The target is a PadR family transcriptional regulator from Bifidobacterium: MSDSALHEPKWPALWVRAAMRTAILACLEAGPLHGYAIALALEGIGFGRPKGGSLYPILEELKMAGSVVDEWEQSDGGPGRRVYRLTADGRKRLKCERGQWRELADSLASAGMTGNGANQPSNAVIQAASTSSASTAAD

The starting design is an 87-residue minibinder: SLTPEQQEAMREILEKARDFFEKNGILEEFLKQEEKLVKQFEKVKAEDAEEYLEQAIFVAGDFVLANKSLSSSQFSEFMNILDELQD

The two are predicted to dock like this:
């Protein structure tokens, strides 16, 4: 019953927003994709299918950060597409962020198993999960 | 085949894209992409039309971003147009 909504995000909206950049980089790991194909790939990992007005600004941000590049590909018989690909720096960023997300998940999973307080992650772990921000992911 | 409502949805997408492209001087090149979209859309079953309409919106987005440098305000305007079309 709870799994029947294939087109809706599997995860809470705040989690999807927090991890969207990592998810986009992950979707590009196997090869270049155009925007609609990225939207489909995100849906396939439970992030929902973002609208173009939400997706393109994030792709431009990743391009400005040097994490992706894009080029126009003409198609024989169909419309042309703007195709995105990971850079070497984007692959390094993806590897780093995957590790940080895993560490966050492990910290959340272990925090209550041995008692309160004694195994609770420090504020440094929460800041590391943001990858570049001192603000918490508490929202 | 397509319902009248599905045909009107494609027309609305194309009209909003055309208005933006005319304003920014790339209408002629967009019309070539539009022809390809329309020909492909004519082959789409009514049950698949909504997915194809969404794909068409992304084709318009891909085209604009690949072919023109946009100012920040033009970029924001176009992103709002894309989101409105997907509502």
């Amino acid at each position: 019953m709870s799994d029947s909504a294939l087109h809706e995000p599997k995860w809470p909206a705040l989690w999807v927003r927090a991890a969207m950049r990592t998810a986009i980089l992950a979707c590009l790991e196997a090869g270049p994709l155009h925007g609609y194909a990225i939207a489909l790939a995100l849906e396939g990992i439970g992030f929902g299918r973002p609208k173009g007005g939400s997706l393109y600004p994030i792709l431009e941000e990743l391009k400005m950060a040097g994490s992706v590049v894009d080029e126009w590909e003409q198609s024989d018989g169909g419309p042309g597409r703007r195709v995105y690909r990971l850079t070497a720096d984007g692959r390094k960023r993806l590897k780093c962020e995957r590790g940080q997300w895993r560490e966050l998940a492990d910290s959340l999973a272990s925090a209550g198993m041995t008692g309160n307080g004694a195994n609770q992650p420090s504020n440094a772990v929460i800041q590391a999960a943001s990858t570049s921000s001192a603000s918490t992911a508490a929202d | 085949s397509l319902t009248p409502e599905q045909q009107e949805a494609m027309r609305e997408i194309l009209e909003k894209a055309r208005d933006f492209f005319e304003k920014n001087g790339i209408l002629e090149e967009f019309l070539k992409q539009e022809e390809k979209l329309v020909k492909q859309f004519e082959k789409v079953k009514a049950e698949d039309a909504e997915e194809y309409l969404e794909q068409a919106i992304f084709v318009a987005g891909d085209f604009v971003l690949a072919n023109k440098s946009l100012s920040s305000s033009q970029f924001s305007e176009f992103m709002n147009i894309l989101d409105e079309l997907q509502d």

The site on the target has a helical part, with Y36 and Y56 beside the glycines G35, G52 and G53, and a strand-and-loop part that includes W72 and P79. The target's R49, K51, R81 and R82 supply positive charge. Binder helix 3 spans both parts, helix 2 meets the loop, and helix 4 lies along the helical part. Below, target residues are marked as such, and all others are the binder's. Every structure and outcome here is computed, not measured in an assay.

The first variant, F58L, is predicted to bind far worse than the start. F58, on helix 3, lies among target G35, Y36, A39, G52 and Y56. Glycines leave backbone exposed for a flat ring to cover, which a smaller, branched leucine probably does poorly. The binder can no longer be placed reliably.

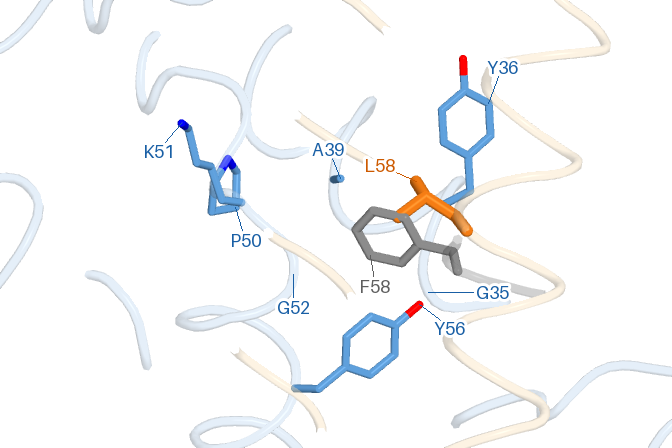
F58L near target Y36, G52 and Y56, with the old side chain gray, the new one orange and target residues blue. Only one of the repeated predictions is pictured each time, with dashes for its possible hydrogen bonds; the text counts only contacts that most of the models share.

D62N is strongly disfavored by the calculation. D62, a turn further along, hydrogen-bonds to target Y56 and rests against target R81 and R82. Asparagine keeps nearly the same shape yet gives no dependable complex, suggesting that the negative charge beside those arginines matters.

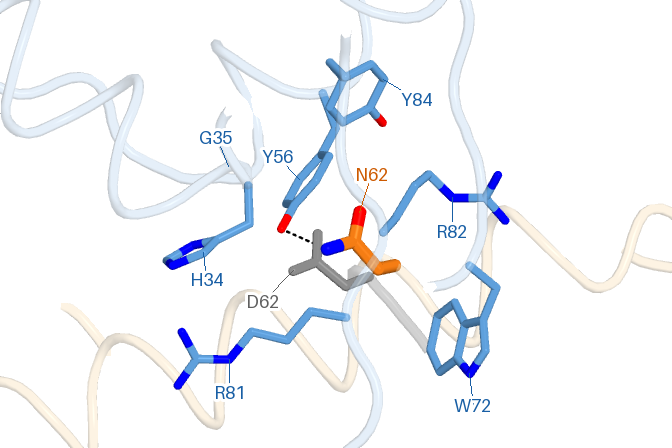
D62N with target Y56, W72, R81 and R82.

With L37E/F58V/F75L, predicted binding is sharply reduced. The original side chains touch target P79, the Y36 and Y56 surface, and P57 and E60, respectively. No convincing arrangement survives. Losing the F58 ring is a likely cause, given F58L, but the three changes cannot be separated.

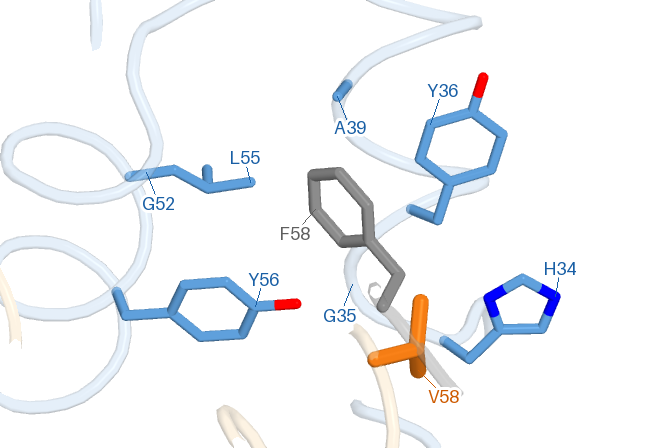
F58V with target G35, Y36, G52 and Y56.

E54S/Q55M/D83K underperforms badly in silico. It removes the acid paired with target R49, replaces a polar contact to target Y36 and R81, and puts lysine where D83 meets target K51 and the G53 backbone. The new geometry is uncertain, though a shift toward positive charge plausibly suits this basic surface poorly.

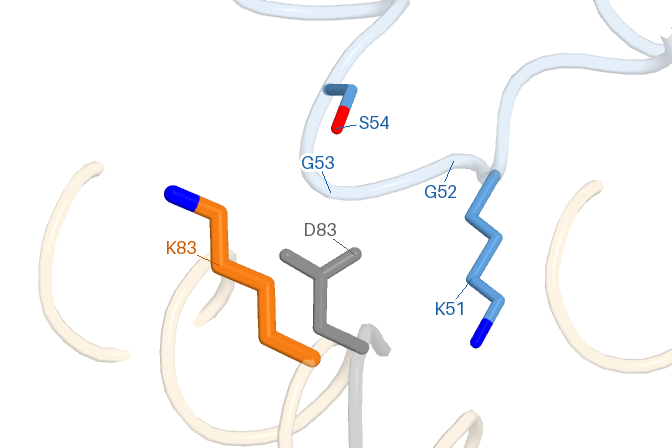
D83K beside target K51, G52, G53 and S54.

L82S is predicted to destabilize the complex. On helix 4, leucine covers target G52 and Y56, whereas serine only grazes target G52 and G53. Contacts from D62, F63 and F75 also go, so the nonpolar bulk may help seat the wider interface.

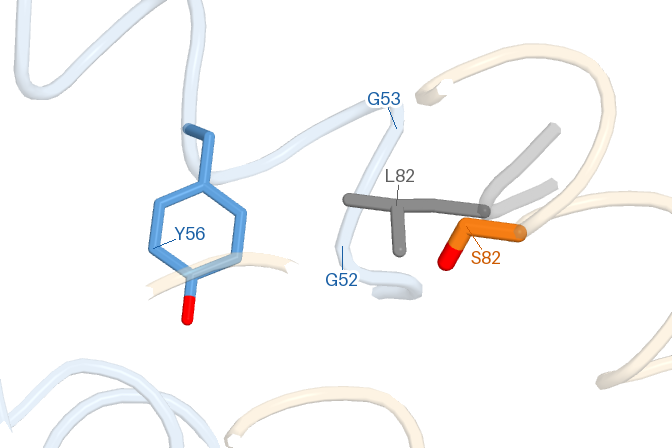
L82S with target G52, G53 and Y56.

The calculation strongly disfavors E51N/G61S/F75Y. In the start, E51 bonds to target Y36 and R49, G61 just reaches target Y56, and F75 meets target P57 and E60. Lost charge or crowding by the new hydroxyls could contribute, but there is no trustworthy structure to decide from.

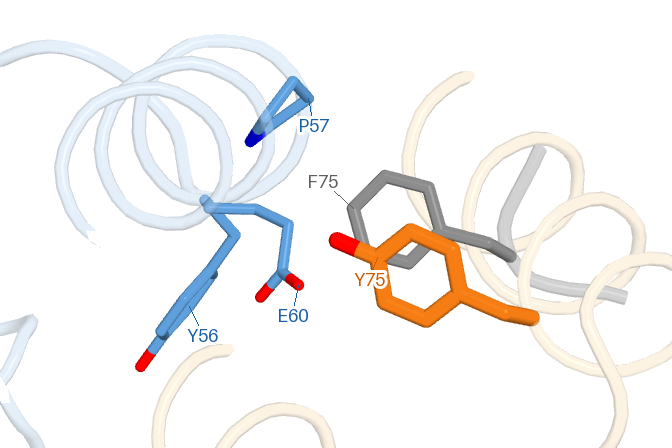
F75Y with target Y56, P57 and E60.

Q55E improves predicted binding and replaces the start as the incumbent. This helix 3 side chain still lies against target Y36, and its contact with target R81 becomes a salt bridge. E51 also gains a backbone hydrogen bond to target Y36. Since size hardly changes, a stronger polar interaction with the arginine is the likely benefit.

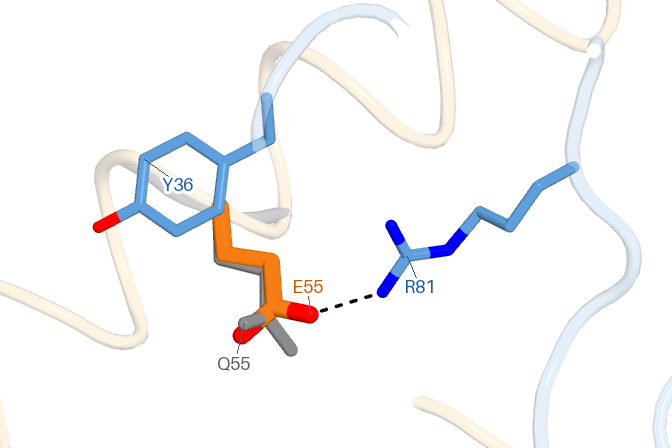
Q55E with target Y36 and R81.

On that background, E54R/V59A/M79W is predicted to bind far worse. It reverses the charge facing target R49, trims the valine that meets target P79, and puts a rigid indole where methionine fits against target G53, Y56 and P57. Any of these could hurt, and the binder's placement is unresolved.

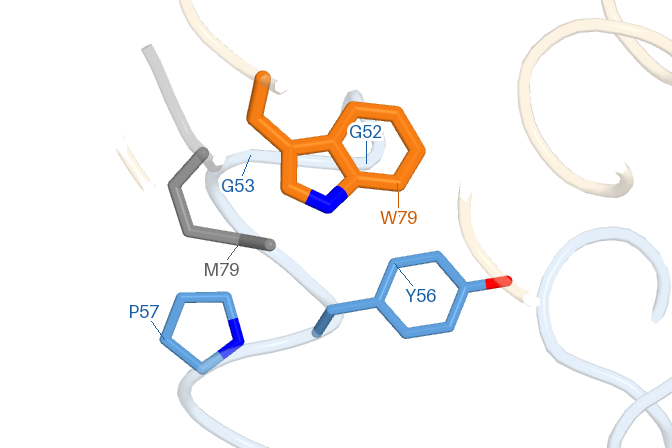
M79W with target G52, G53, Y56 and P57.

V64A/S73E/S76N is strongly favored, and all three changes join the incumbent. None of the original residues touches the target consistently, and afterwards only N76 brushes target P57. Elsewhere, D62 gains a hydrogen bond to the target R82 backbone, F75 moves from target P57 to Y56, and M79 reaches target G52. L37 leaves target P79, and D62 loses its backbone bond to target Y56. The helices may settle differently, but direct contacts do not explain so large a gain.

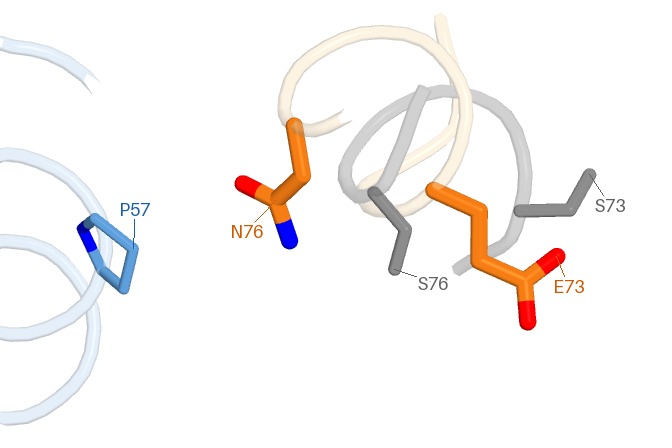
S76N and S73E with target P57.

Q33F/E51A/A66E reduces predicted binding. On helix 2, F33 trades hydrogen bonds to target Q74 and G80 for contact with target P79. A51 gives up the salt bridge to target R49, while E66 forms one with target R82 and F63 leaves target W72. The new ion pair evidently does not secure a net gain.

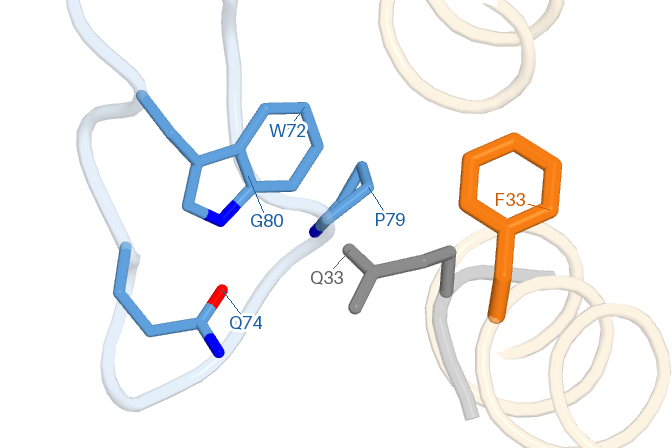
Q33F with target W72, Q74, P79 and G80.

E51A alone leaves predicted binding essentially unchanged, and the incumbent stays. Alanine loses the salt bridge to target R49 but keeps the backbone hydrogen bond to target Y36. This side chain therefore looks dispensable, which points to Q33F, A66E or the combination as the previous variant's problem.

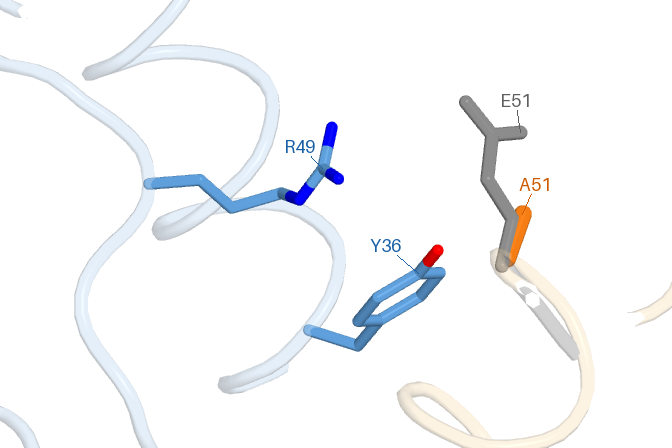
E51A with target Y36 and R49.

E51R/L53A/E54Q performs about as well as the incumbent in silico and is not kept. R51 brings a like charge near target R49, and position 53 makes no lasting target contact. Q54 replaces a salt bridge with hydrogen bonds to target R49 and the P50 backbone, while still touching target Y36. Neutral hydrogen bonding seems sufficient at this edge.

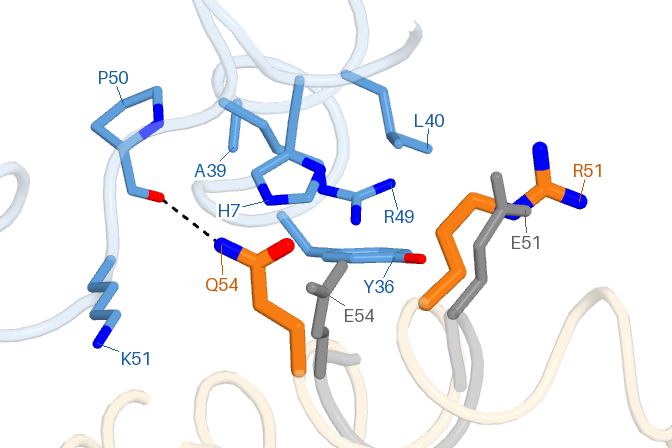
E54Q and E51R with target Y36, R49 and P50.

A66K/K68L is predicted to stabilize the complex and becomes the incumbent. K66 touches target W72, as alanine did, and loop position 68 has no persistent target contact either way. Helix 2 changes its hold: Q40 and K43 engage target G78 to G80, replacing contacts from Q33 and K36. Lysine's long, cationic side chain may suit the indole better than a methyl group does.

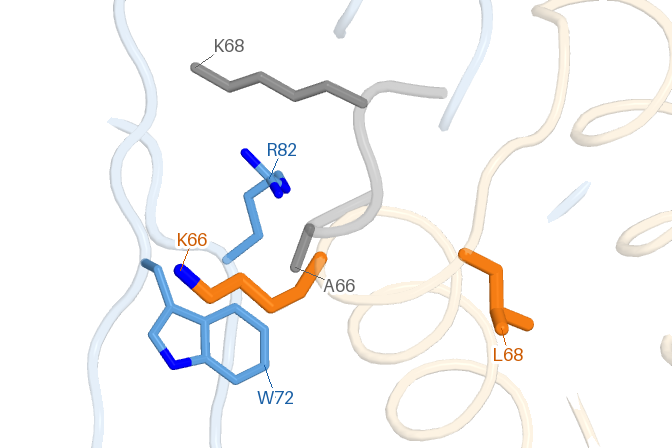
A66K and K68L with target W72 and R82.

Q40Y/E55S makes little difference to predicted binding and is not carried forward. Y40 gives up a hydrogen bond to the target G80 backbone but spreads over target W72, P79 and G80. S55 holds target R81 by a hydrogen bond instead of a salt bridge. Both changes may be tolerated, or one may offset the other.

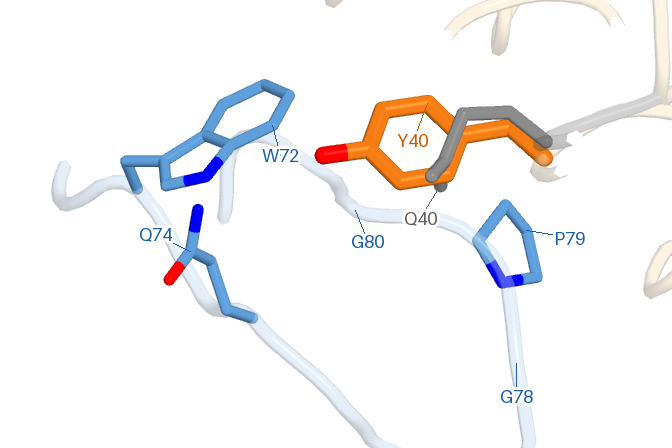
Q40Y with target W72, P79 and G80.

The reversion K66A is predicted to bind far worse. Alanine still touches target W72, but helix 2 returns to its Q33 and K36 contacts at the expense of Q40 and K43. Because L68 remains, this isolates the lysine as important, perhaps through both its contact with the indole and the seating of helix 2.

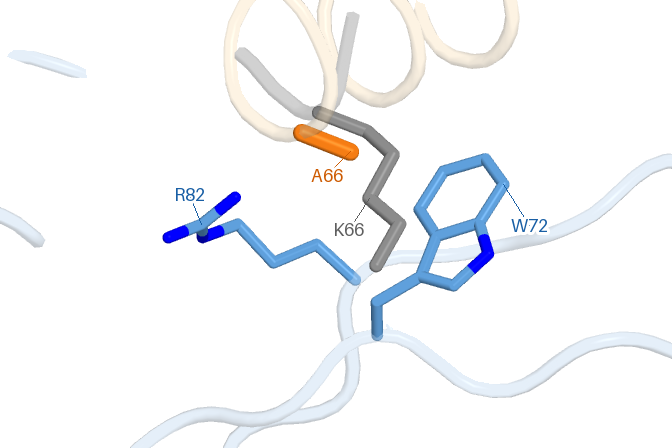
K66A with target W72 and R82.

L65H/K66R/M79F underperforms the incumbent by a wide margin in silico. H65 hydrogen-bonds to target E60 and R82 but abandons target Y56. R66 stays on target W72, F79 adds target G53, and Q40 and K43 again lose loop contacts. Uncovering the tyrosine or replacing the lysine may outweigh the additions, though no single change can be blamed.

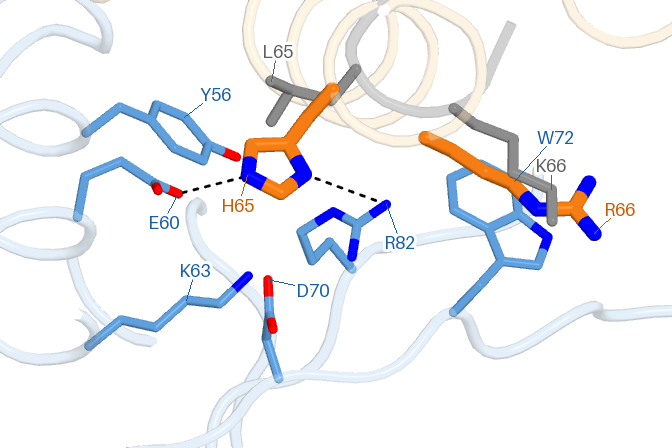
L65H and K66R with target Y56, E60, W72 and R82.

For E55N/D83T, predicted binding is greatly reduced. In the incumbent, E55 pairs with target R81, while D83 sits by target K51 and hydrogen-bonds to the backbone of target G52 and G53. A carboxylate suits such exposed amides at the start of a helix. Removing both acids leaves no reliable complex, and their separate contributions are unknown.

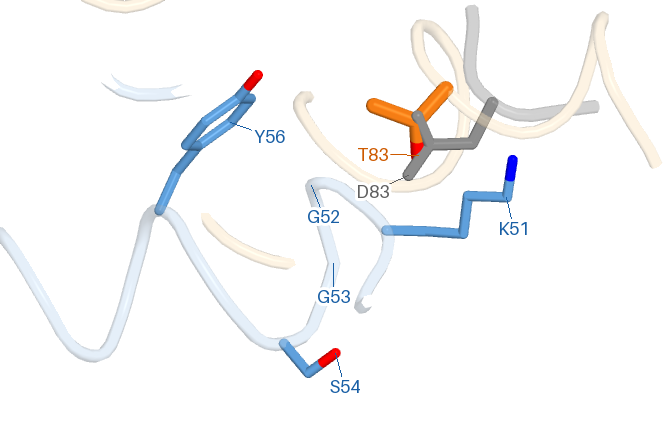
D83T with target K51, G52 and G53.

The best design overall carries Q55E/V64A/A66K/K68L/S73E/S76N, has a confidently modelled interface, and is predicted to bind far better than the start: SLTPEQQEAMREILEKARDFFEKNGILEEFLKQEEKLVKQFEKVKAEDAEEYLEEAIFVAGDFALKNLSLSSEQFNEFMNILDELQD

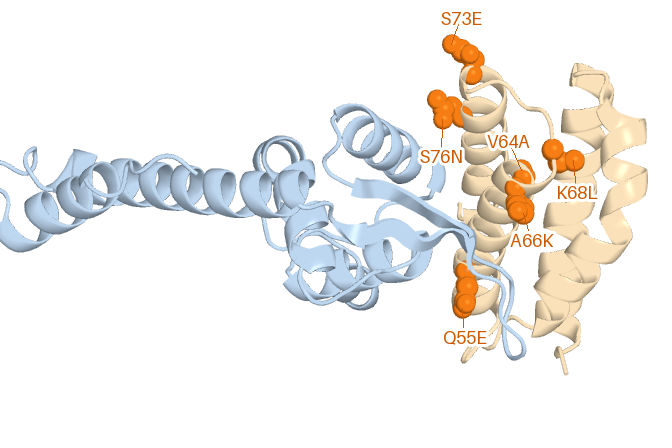
The final complex, with the target pale blue, the binder pale orange and side chains that differ from the start as orange spheres.

The predictions favor a nonpolar center around target Y56 and the nearby glycines, with an aromatic ring at binder position 58 and leucine-like bulk at 82. L65, F75 and M79 complete that surface, although they are never changed alone. Around it, the favored residues are aspartate at 62 by target Y56, R81 and R82, glutamate or possibly another well-placed hydrogen-bond acceptor at 55 for target R81, and lysine at 66 against target W72. D83 is worth keeping on the evidence of combined changes, as is the A64/E73/N76 set. Q40 and K43 hold the target loop, while positions 51 and, less certainly, 54 and 40 allow variation. The calculations argue against shrinking 58, 66 or 82, neutralizing 62, and assuming that an extra salt bridge or hydrogen bond will pay for contacts lost elsewhere.